Scientist: The target is a glycosyltransferase from Phnomibacter ginsenosidimutans.

Target sequence: MFMFSGVLEEHKQPLVAYQLFKTIAQAAPGARMVFCGGGYLQPVIEQMAAADGLAAHVHCTGSIPKDEMKRHYQSAHFLLFQSKSEGWPKAVAESMFWGAIPVTREVSIVPEMLGQGERGILTKPNDAVAAMAERVLALWNDKAACQHMSTLCMEWSREFTLDKFEADLKKLI

Starting binder: GPDIPDTLALVKEILSAPKDVGLYDPRKLKAAMSQTRIILATASPKEIEDFKAELRRLLAIYGH

Here is the predicted structure of the unmutated complex.
């Protein structure tokens, strides 16, 4: 299962995430993708999926409640997230917390979050979609490596919770 | 060293953040903790007392 999370607007580049999924799906039968969020690109994604014969494999949820978002993160193996810019990339942090491996562009704090590639796939603006898909497929086809990277994501993200910050602060005072 | 009002503002920002998944920017979390530790190690006893009182107040208001 593959997912995108965020507003379906140009700066989040959900169409790049779609092209990445389309390329992955050519080599991974039964692959499915969910786009979580609303935006003006939703009908474009749906039209592209229909034209590509992927309408049964691509689902757009629109804007959904947090408990439903959690279920999507829990079921996803990868977050396909190629946003051009981020202040605090919440979708990346949430995917890591629930064990979905981020495939994310080198922006903002993302390289540190992914441990320079230890906890996800870092992409550059000039990376071809086919090259990104090869990296994802290599990991998808190695279940032990995929599970290990997912575990590293979950372990790292738990060091930066608000609950941990509150507990640590209480110990100092 | 760290400015006490600025450190309190940063702690307030963190503690008042939406608690959806409960994650926050590691850069800010690390900065707030580092600044707090330095203040507790270097400020006068009166300043430390007042600073701790303010931190406890913020935890009571915004903590889970």
């Amino acid at each position: 299962m593959f997912m995108f999370s965020g507003v379906l607007e140009e700066h989040k580049q959900p169409l790049v995430a779609y092209q990445l999924f389309k390329t992955i799906a050519q080599a991974a039968p039964g692959a499915r993708m969910v786009f979580c969020g609303g935006g003006y690109l939703q009908p474009v994604i749906e039209q592209m999926a229909a034209a590509d014969g992927l309408a049964a494999h691509v689902h757009c949820t629109g804007s959904i409640p947090k408990d439903e978002m959690k279920r999507h993160y829990q079921s996803a193996h990868f977050l396909l997230f190629q946003s051009k810019s981020e202040g605090w990339p919440k979708a990346v942090a949430e995917s890591m917390f629930w064990g979905a491996i981020p495939v994310t562009r080198e922006v903002s704090i993302v390289p540190e979050m992914l441990g320079q590639g230890e906890r996800g796939i870092l992409t550059k603006p000039n990376d071809a979609v086919a090259a990104m898909a090869e990296r994802v497929l290599a990991l998808w086809n190695d279940k032990a490596a995929c599970q290990h990277m997912s575990t590293l994501c979950m372990e790292w993200s738990r060091e930066f919770t608000l609950d941990k910050f509150e507990a640590d602060l209480k110990k100092l005072i | 060293g760290p400015d006490i009002p600025d450190t309190l503002a940063l702690v307030k920002e963190i503690l008042s953040a939406p608690k959806d998944v409960g994650l926050y920017d590691p850069r800010k979390l690390k900065a707030a903790m580092s600044q707090t530790r330095i203040i507790l190690a270097t400020a006068s006893p009166k300043e430390i007392e007042d600073f701790k009182a303010e931190l406890r107040r913020l935890l009571a208001i915004y903590g889970h």

Colleague: All structures and binding effects here are model predictions, not experimental findings.

Scientist: The first trial changes the binder with Y24L and K30N. Loop residue Tyr24 touches target Leu162 and forms a backbone hydrogen bond with Phe160, while Lys30 pairs with target Glu112.

Colleague: The pair ranks better and becomes the template. Leu24 keeps both contacts, and Asn30 gives up the salt bridge. Binder Leu23 gains target Trp88, Ser157 and Phe160, so a reseated loop may outweigh the lost bonds.

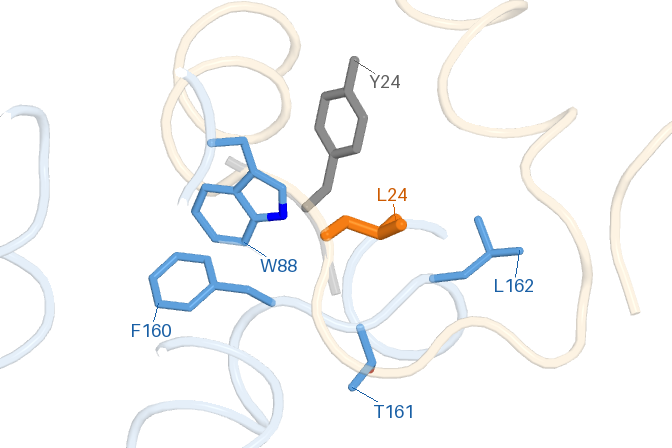
Y24L near target Phe160 and Leu162, with the old side chain gray, the new orange and the target blue. Throughout, dashed lines are the polar contacts of just the one model drawn; some don't hold up in repeat predictions, and the text doesn't count them.

Scientist: What about P26V and R56F? Pro26, in helix 2, nestles against target Trp88, Ile109, Trp156 and Phe160. Arg56, in helix 3, hydrogen-bonds to the target's Ile173 backbone.

Colleague: Together they rank far worse. Val26 keeps the same neighbors but lacks proline's rigid ring, and Phe56 loses the hydrogen bond. Either could be responsible.

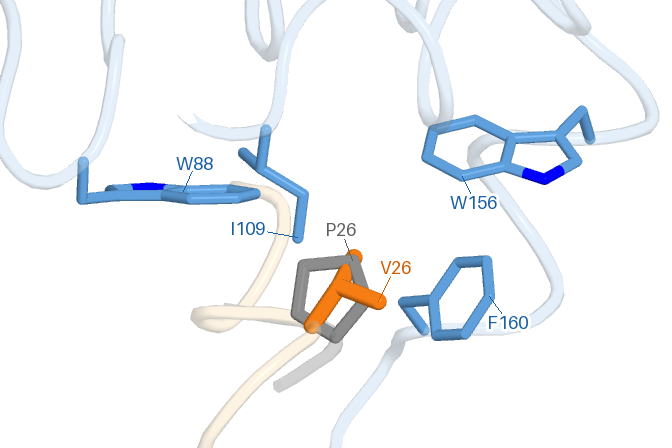
P26V among target Trp88, Ile109, Trp156 and Phe160.

Scientist: Next are A17L and R27V. Ala17 grazes target Leu162, while Arg27 rests on target Ile109 and hydrogen-bonds to the Gly87 backbone.

Colleague: That is predicted to be very harmful. Leu17 adds little, and Val27 loses the bond and hardly reaches Ile109. Arginine's length and polar tip probably matter here.

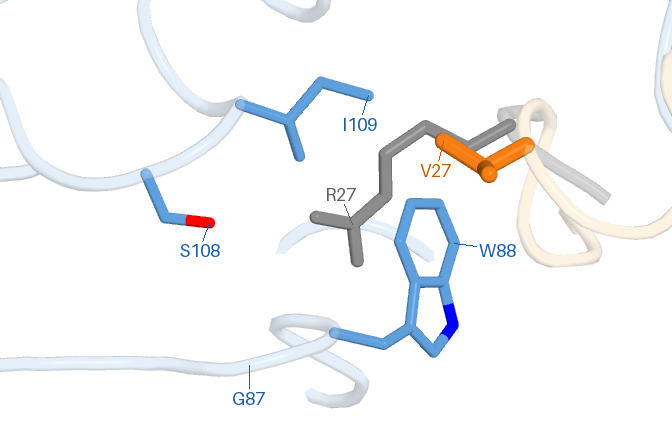
R27V beside target Gly87 and Ile109.

Scientist: And L15Y, R27D and T36R? Leu15, in helix 1, contacts target Phe165 and Glu166, Arg27 holds Gly87, and Thr36 skims Leu169 and Leu172.

Colleague: The design ranks far worse, with no reliable binding pose. Aspartate cannot donate arginine's hydrogen bond, and the two larger residues might crowd the target.

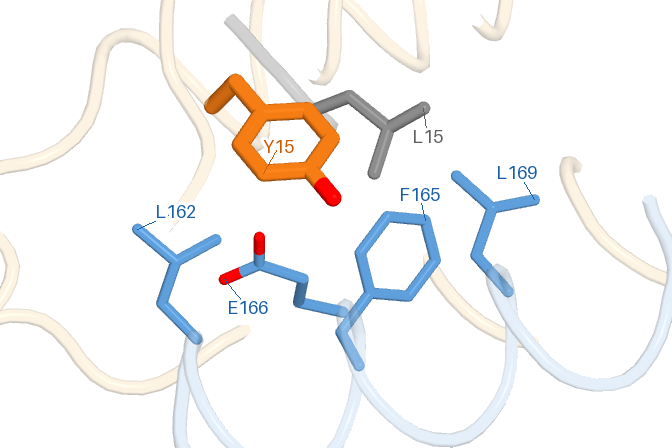
L15Y near target Phe165 and Glu166.

Scientist: How do L29I and M33P fare? In helix 2, Leu29 lies on target Phe160 and Phe165, and Met33 spans Phe165, Asp168, Leu169 and Leu172.

Colleague: Much worse, and the binder's placement becomes uncertain. Proline inside a helix breaks backbone hydrogen bonding, making it the likelier culprit, though Ile29 isn't tested alone.

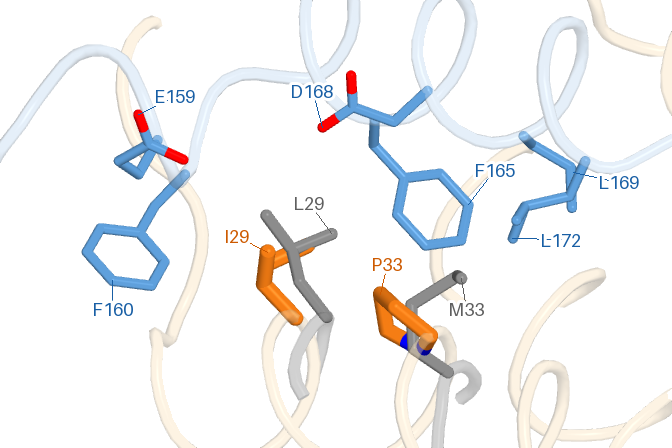
M33P and L29I facing target Phe160, Phe165 and Leu169.

Scientist: Take I14M, R27V and G63E. Ile14 touches target Phe165, Arg27 bonds to Gly87, and Gly63 brushes Glu166.

Colleague: They are predicted to be harmful. Met14 keeps Phe165 and Glu63 scarcely meets target Lys170. Val27 touches Ile109 this time but again lacks the Gly87 bond, a plausible shared cause. Binder His64 also loses its backbone bond to Glu166.

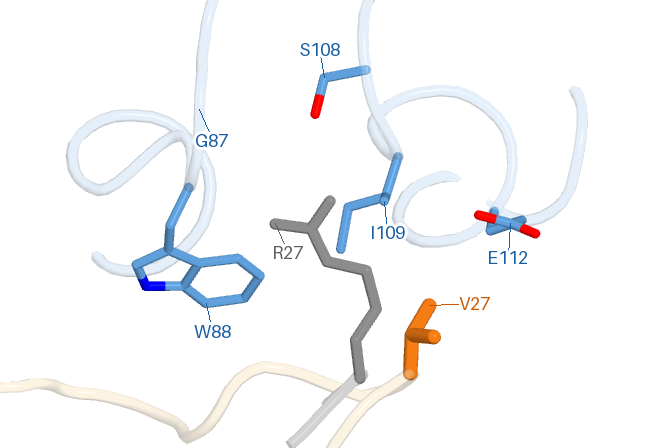
R27V near target Gly87, Ser108 and Ile109.

Scientist: What of L15P, L24Y and D25P? Leu15 sits on target Phe165 and Glu166, Leu24 on Leu162, and Asp25 on Trp88.

Colleague: This combination ranks worse. Positions 24 and 25 keep their partners, but Pro15 shifts to Leu162, binder Ile14 leaves Phe165, and Arg27 loses its Gly87 bond. The prolines may distort helix 1 and the loop.

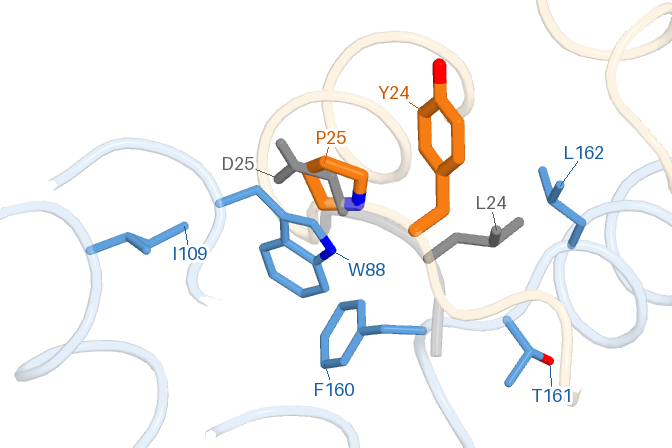
L24Y and D25P beside target Trp88, Phe160 and Leu162.

Scientist: Now V21D, G22R and L24P, all in the loop. Val21 has no lasting contact, Gly22 grazes target Phe97, Phe160 and Thr161, and Leu24 bonds to the Phe160 backbone.

Colleague: The set is predicted to be helpful and becomes the template. Asp21 forms a salt bridge with target Lys90, and Arg22 a backbone hydrogen bond with Leu162. Pro24, lacking an amide hydrogen, gives up the Phe160 bond but lies against Thr161 and Leu162. Binder Leu23 gains a backbone bond to Trp88. Charge pairing and a stiffer loop may both contribute.

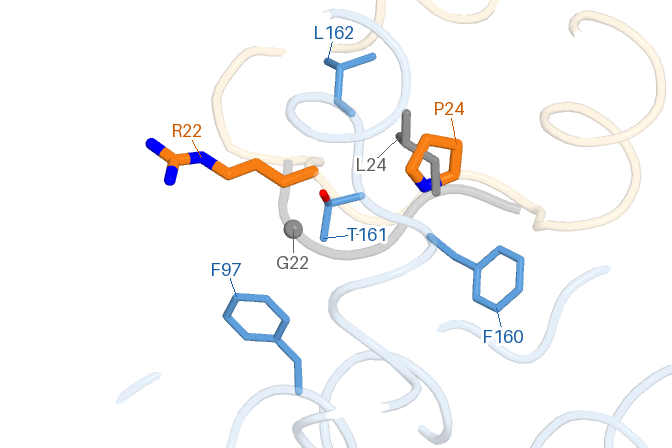
L24P and G22R near target Thr161 and Leu162.

Scientist: Then L23D, K52G and R56F? Besides that Trp88 bond, Leu23 touches target Ala93, Glu94 and Phe97. Lys52 and Arg56 both meet target Ile173.

Colleague: The result ranks worse. The pose shifts, Asp23 and Gly52 make only glancing contact, and binder residues 21, 22 and 56 lose their polar links. Aspartate probably suits neither greasy Phe97 nor acidic Glu94.

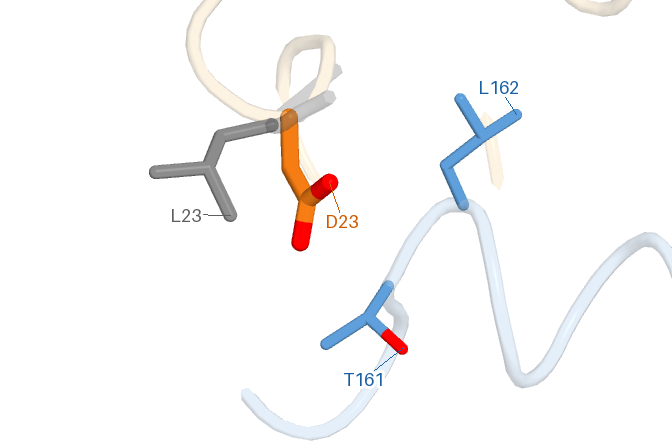
L23D near target Thr161 and Leu162, with the old binder laid onto the new pose.

Scientist: Consider R22A, P24F and D25Y. Arg22 bonds to the target's Leu162 backbone, Pro24 touches Thr161 and Leu162, and Asp25 touches Trp88.

Colleague: These are predicted to be very harmful, leaving no dependable pose. Losing proline's constraint while adding two aromatic rings might unsettle the loop.

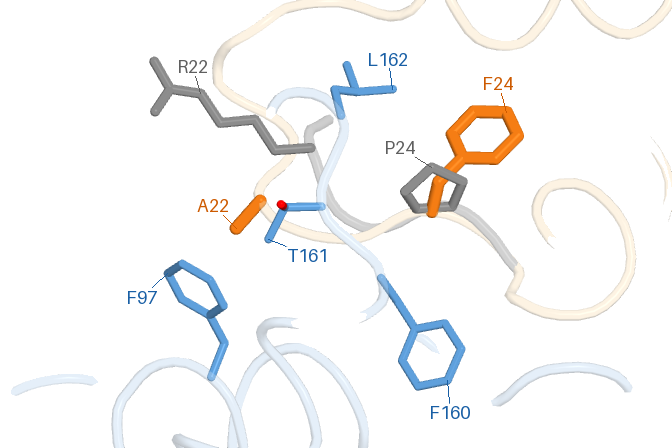
P24F and R22A by target Phe160, Thr161 and Leu162.

Scientist: What happens with L8V, P24Y and H64N? Leu8 has no regular target partner, Pro24 lies on Thr161 and Leu162, and His64's backbone bonds to Glu166.

Colleague: The ranking worsens. Val8 stays clear of the target, Asn64 keeps its bond, and Tyr24 restores the Phe160 bond, but binder Leu23 loses its bond to Trp88. Perhaps the loop shape that proline supports is worth more.

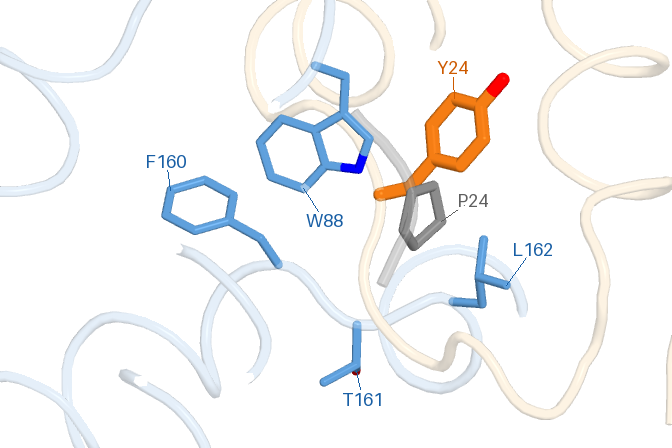
P24Y beside target Trp88, Phe160 and Leu162.

Scientist: And K12E, K52R and L55A? Lys12 makes no steady target contact. In helix 3, Lys52 touches target Ile173, and Leu55 touches Leu169 and Ile173.

Colleague: This version ranks better and is carried forward. Glu12 stays off the interface, and Arg52 and Ala55 both touch Ile173. Binder Thr36 gains target Leu172, and Leu23 gains Thr161. Smaller alanine may let the helices settle differently, but the contacts don't clearly explain the gain.

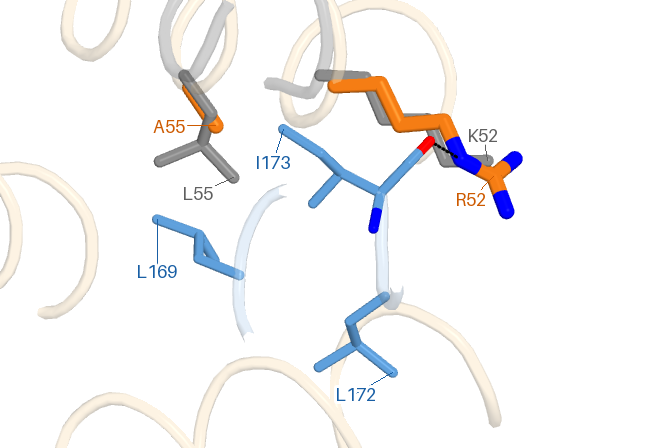
K52R and L55A near target Leu169 and Ile173.

Scientist: How about L23Y, L40M and Y62F? Leu23 sits among target Ala93, Glu94, Phe97 and Thr161, Leu40 touches Leu172, and Tyr62 brushes Glu166.

Colleague: They rank far worse. Tyr23 adds contacts with target Trp88 and Ser157, Met40 moves to Ile173, and Phe62 has no steady partner. Binder Arg22 loses its packing against Leu162 and a salt bridge with target Asp163, so the larger ring may displace its neighbor.

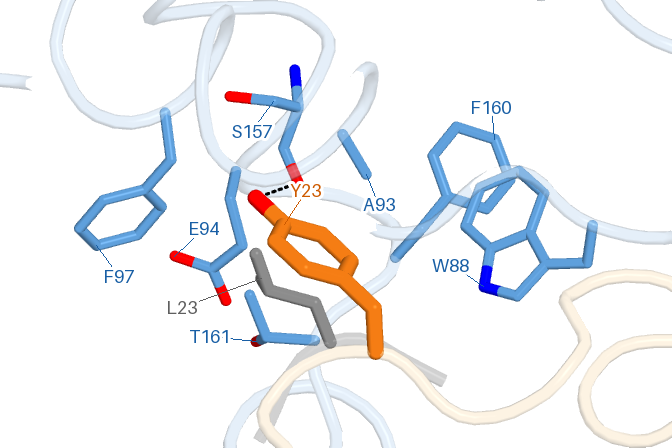
L23Y among target Trp88, Ala93, Glu94 and Phe97.

Scientist: Next, I14M, L15Q and A55M. Ile14 and Leu15 cover target Phe165, Leu15 also reaches Glu166, and Ala55 touches Ile173.

Colleague: The trio is predicted to be harmful. Met14 and Met55 keep their partners, while Gln15 retains only Phe165. Polar glutamine may be a poorer cover for that ring.

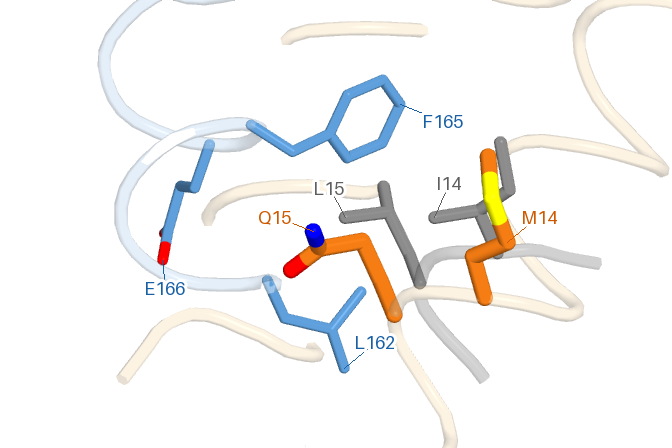
L15Q and I14M against target Phe165 and Glu166.

Scientist: What about R27Y and R52M? Arg27 engages target Gly87 and Ile109, and Arg52 leans on Ile173.

Colleague: The pair ranks far worse, without a trustworthy pose. Every replacement of Arg27 accompanies a worse design, suggesting it matters, although it never changes alone.

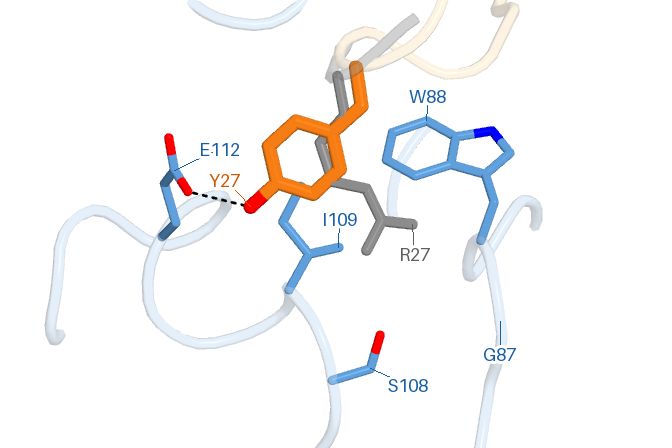
R27Y near target Gly87, Trp88 and Ile109.

Scientist: And D25W, T36I and H64R? Asp25 touches target Trp88, Thr36 touches Leu172, and His64 meets Leu162 and hydrogen-bonds to Glu166.

Colleague: They are predicted to be very harmful, and no clear pose emerges. Aspartate just before a helix often stabilizes its first turn, a role tryptophan would fill poorly, but the cause is unresolved.

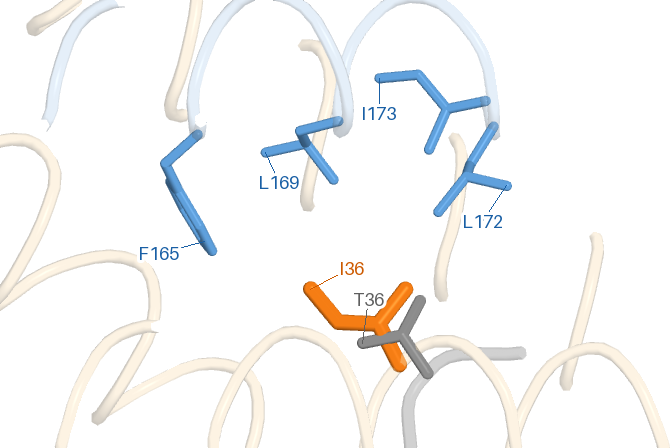
T36I facing target Leu169 and Leu172.

Scientist: Which design is best overall, and what does this target want?

Colleague: The last template, carrying K12E, V21D, G22R, Y24P, K30N, K52R and L55A, ranks far better than the start and has a confidently predicted interface.

Final binder: GPDIPDTLALVEEILSAPKDDRLPDPRKLNAAMSQTRIILATASPKEIEDFRAEARRLLAIYGH

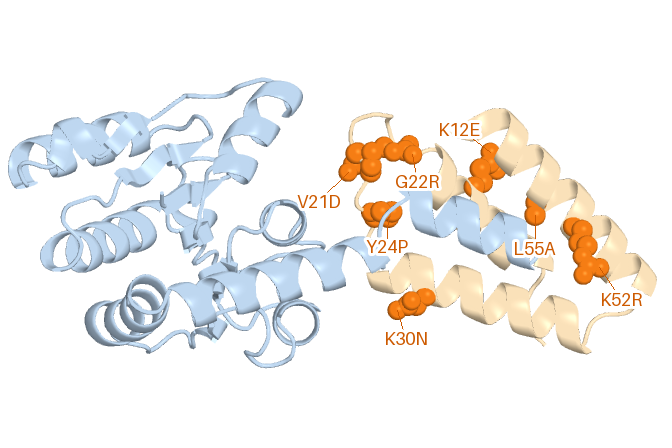
The whole final complex, with the target pale blue, the binder pale orange and side chains that differ from the start as orange spheres.

Colleague: The predictions favor nonpolar binder residues Ile14, Leu15, Leu29 and Met33 around target Phe165, with Met33 also covering Leu169 and Leu172. Binder Pro26 fits among target Trp88, Ile109, Trp156 and Phe160.

In the binder's loop, they favor acidic Asp21 opposite target Lys90, basic Arg22 opposite Asp163, a medium-sized hydrophobic Leu23 against Phe97, and rigid Pro24. Binder Arg27 and Arg56 supply hydrogen bonds to the target backbone at Gly87 and Ile173.

They disfavor prolines at binder positions 15 and 33, charge or extra bulk at 23, aromatic rings at 24 and 25, and replacing Arg27 or Arg56. Since changes always come in groups, each single-position preference remains an inference.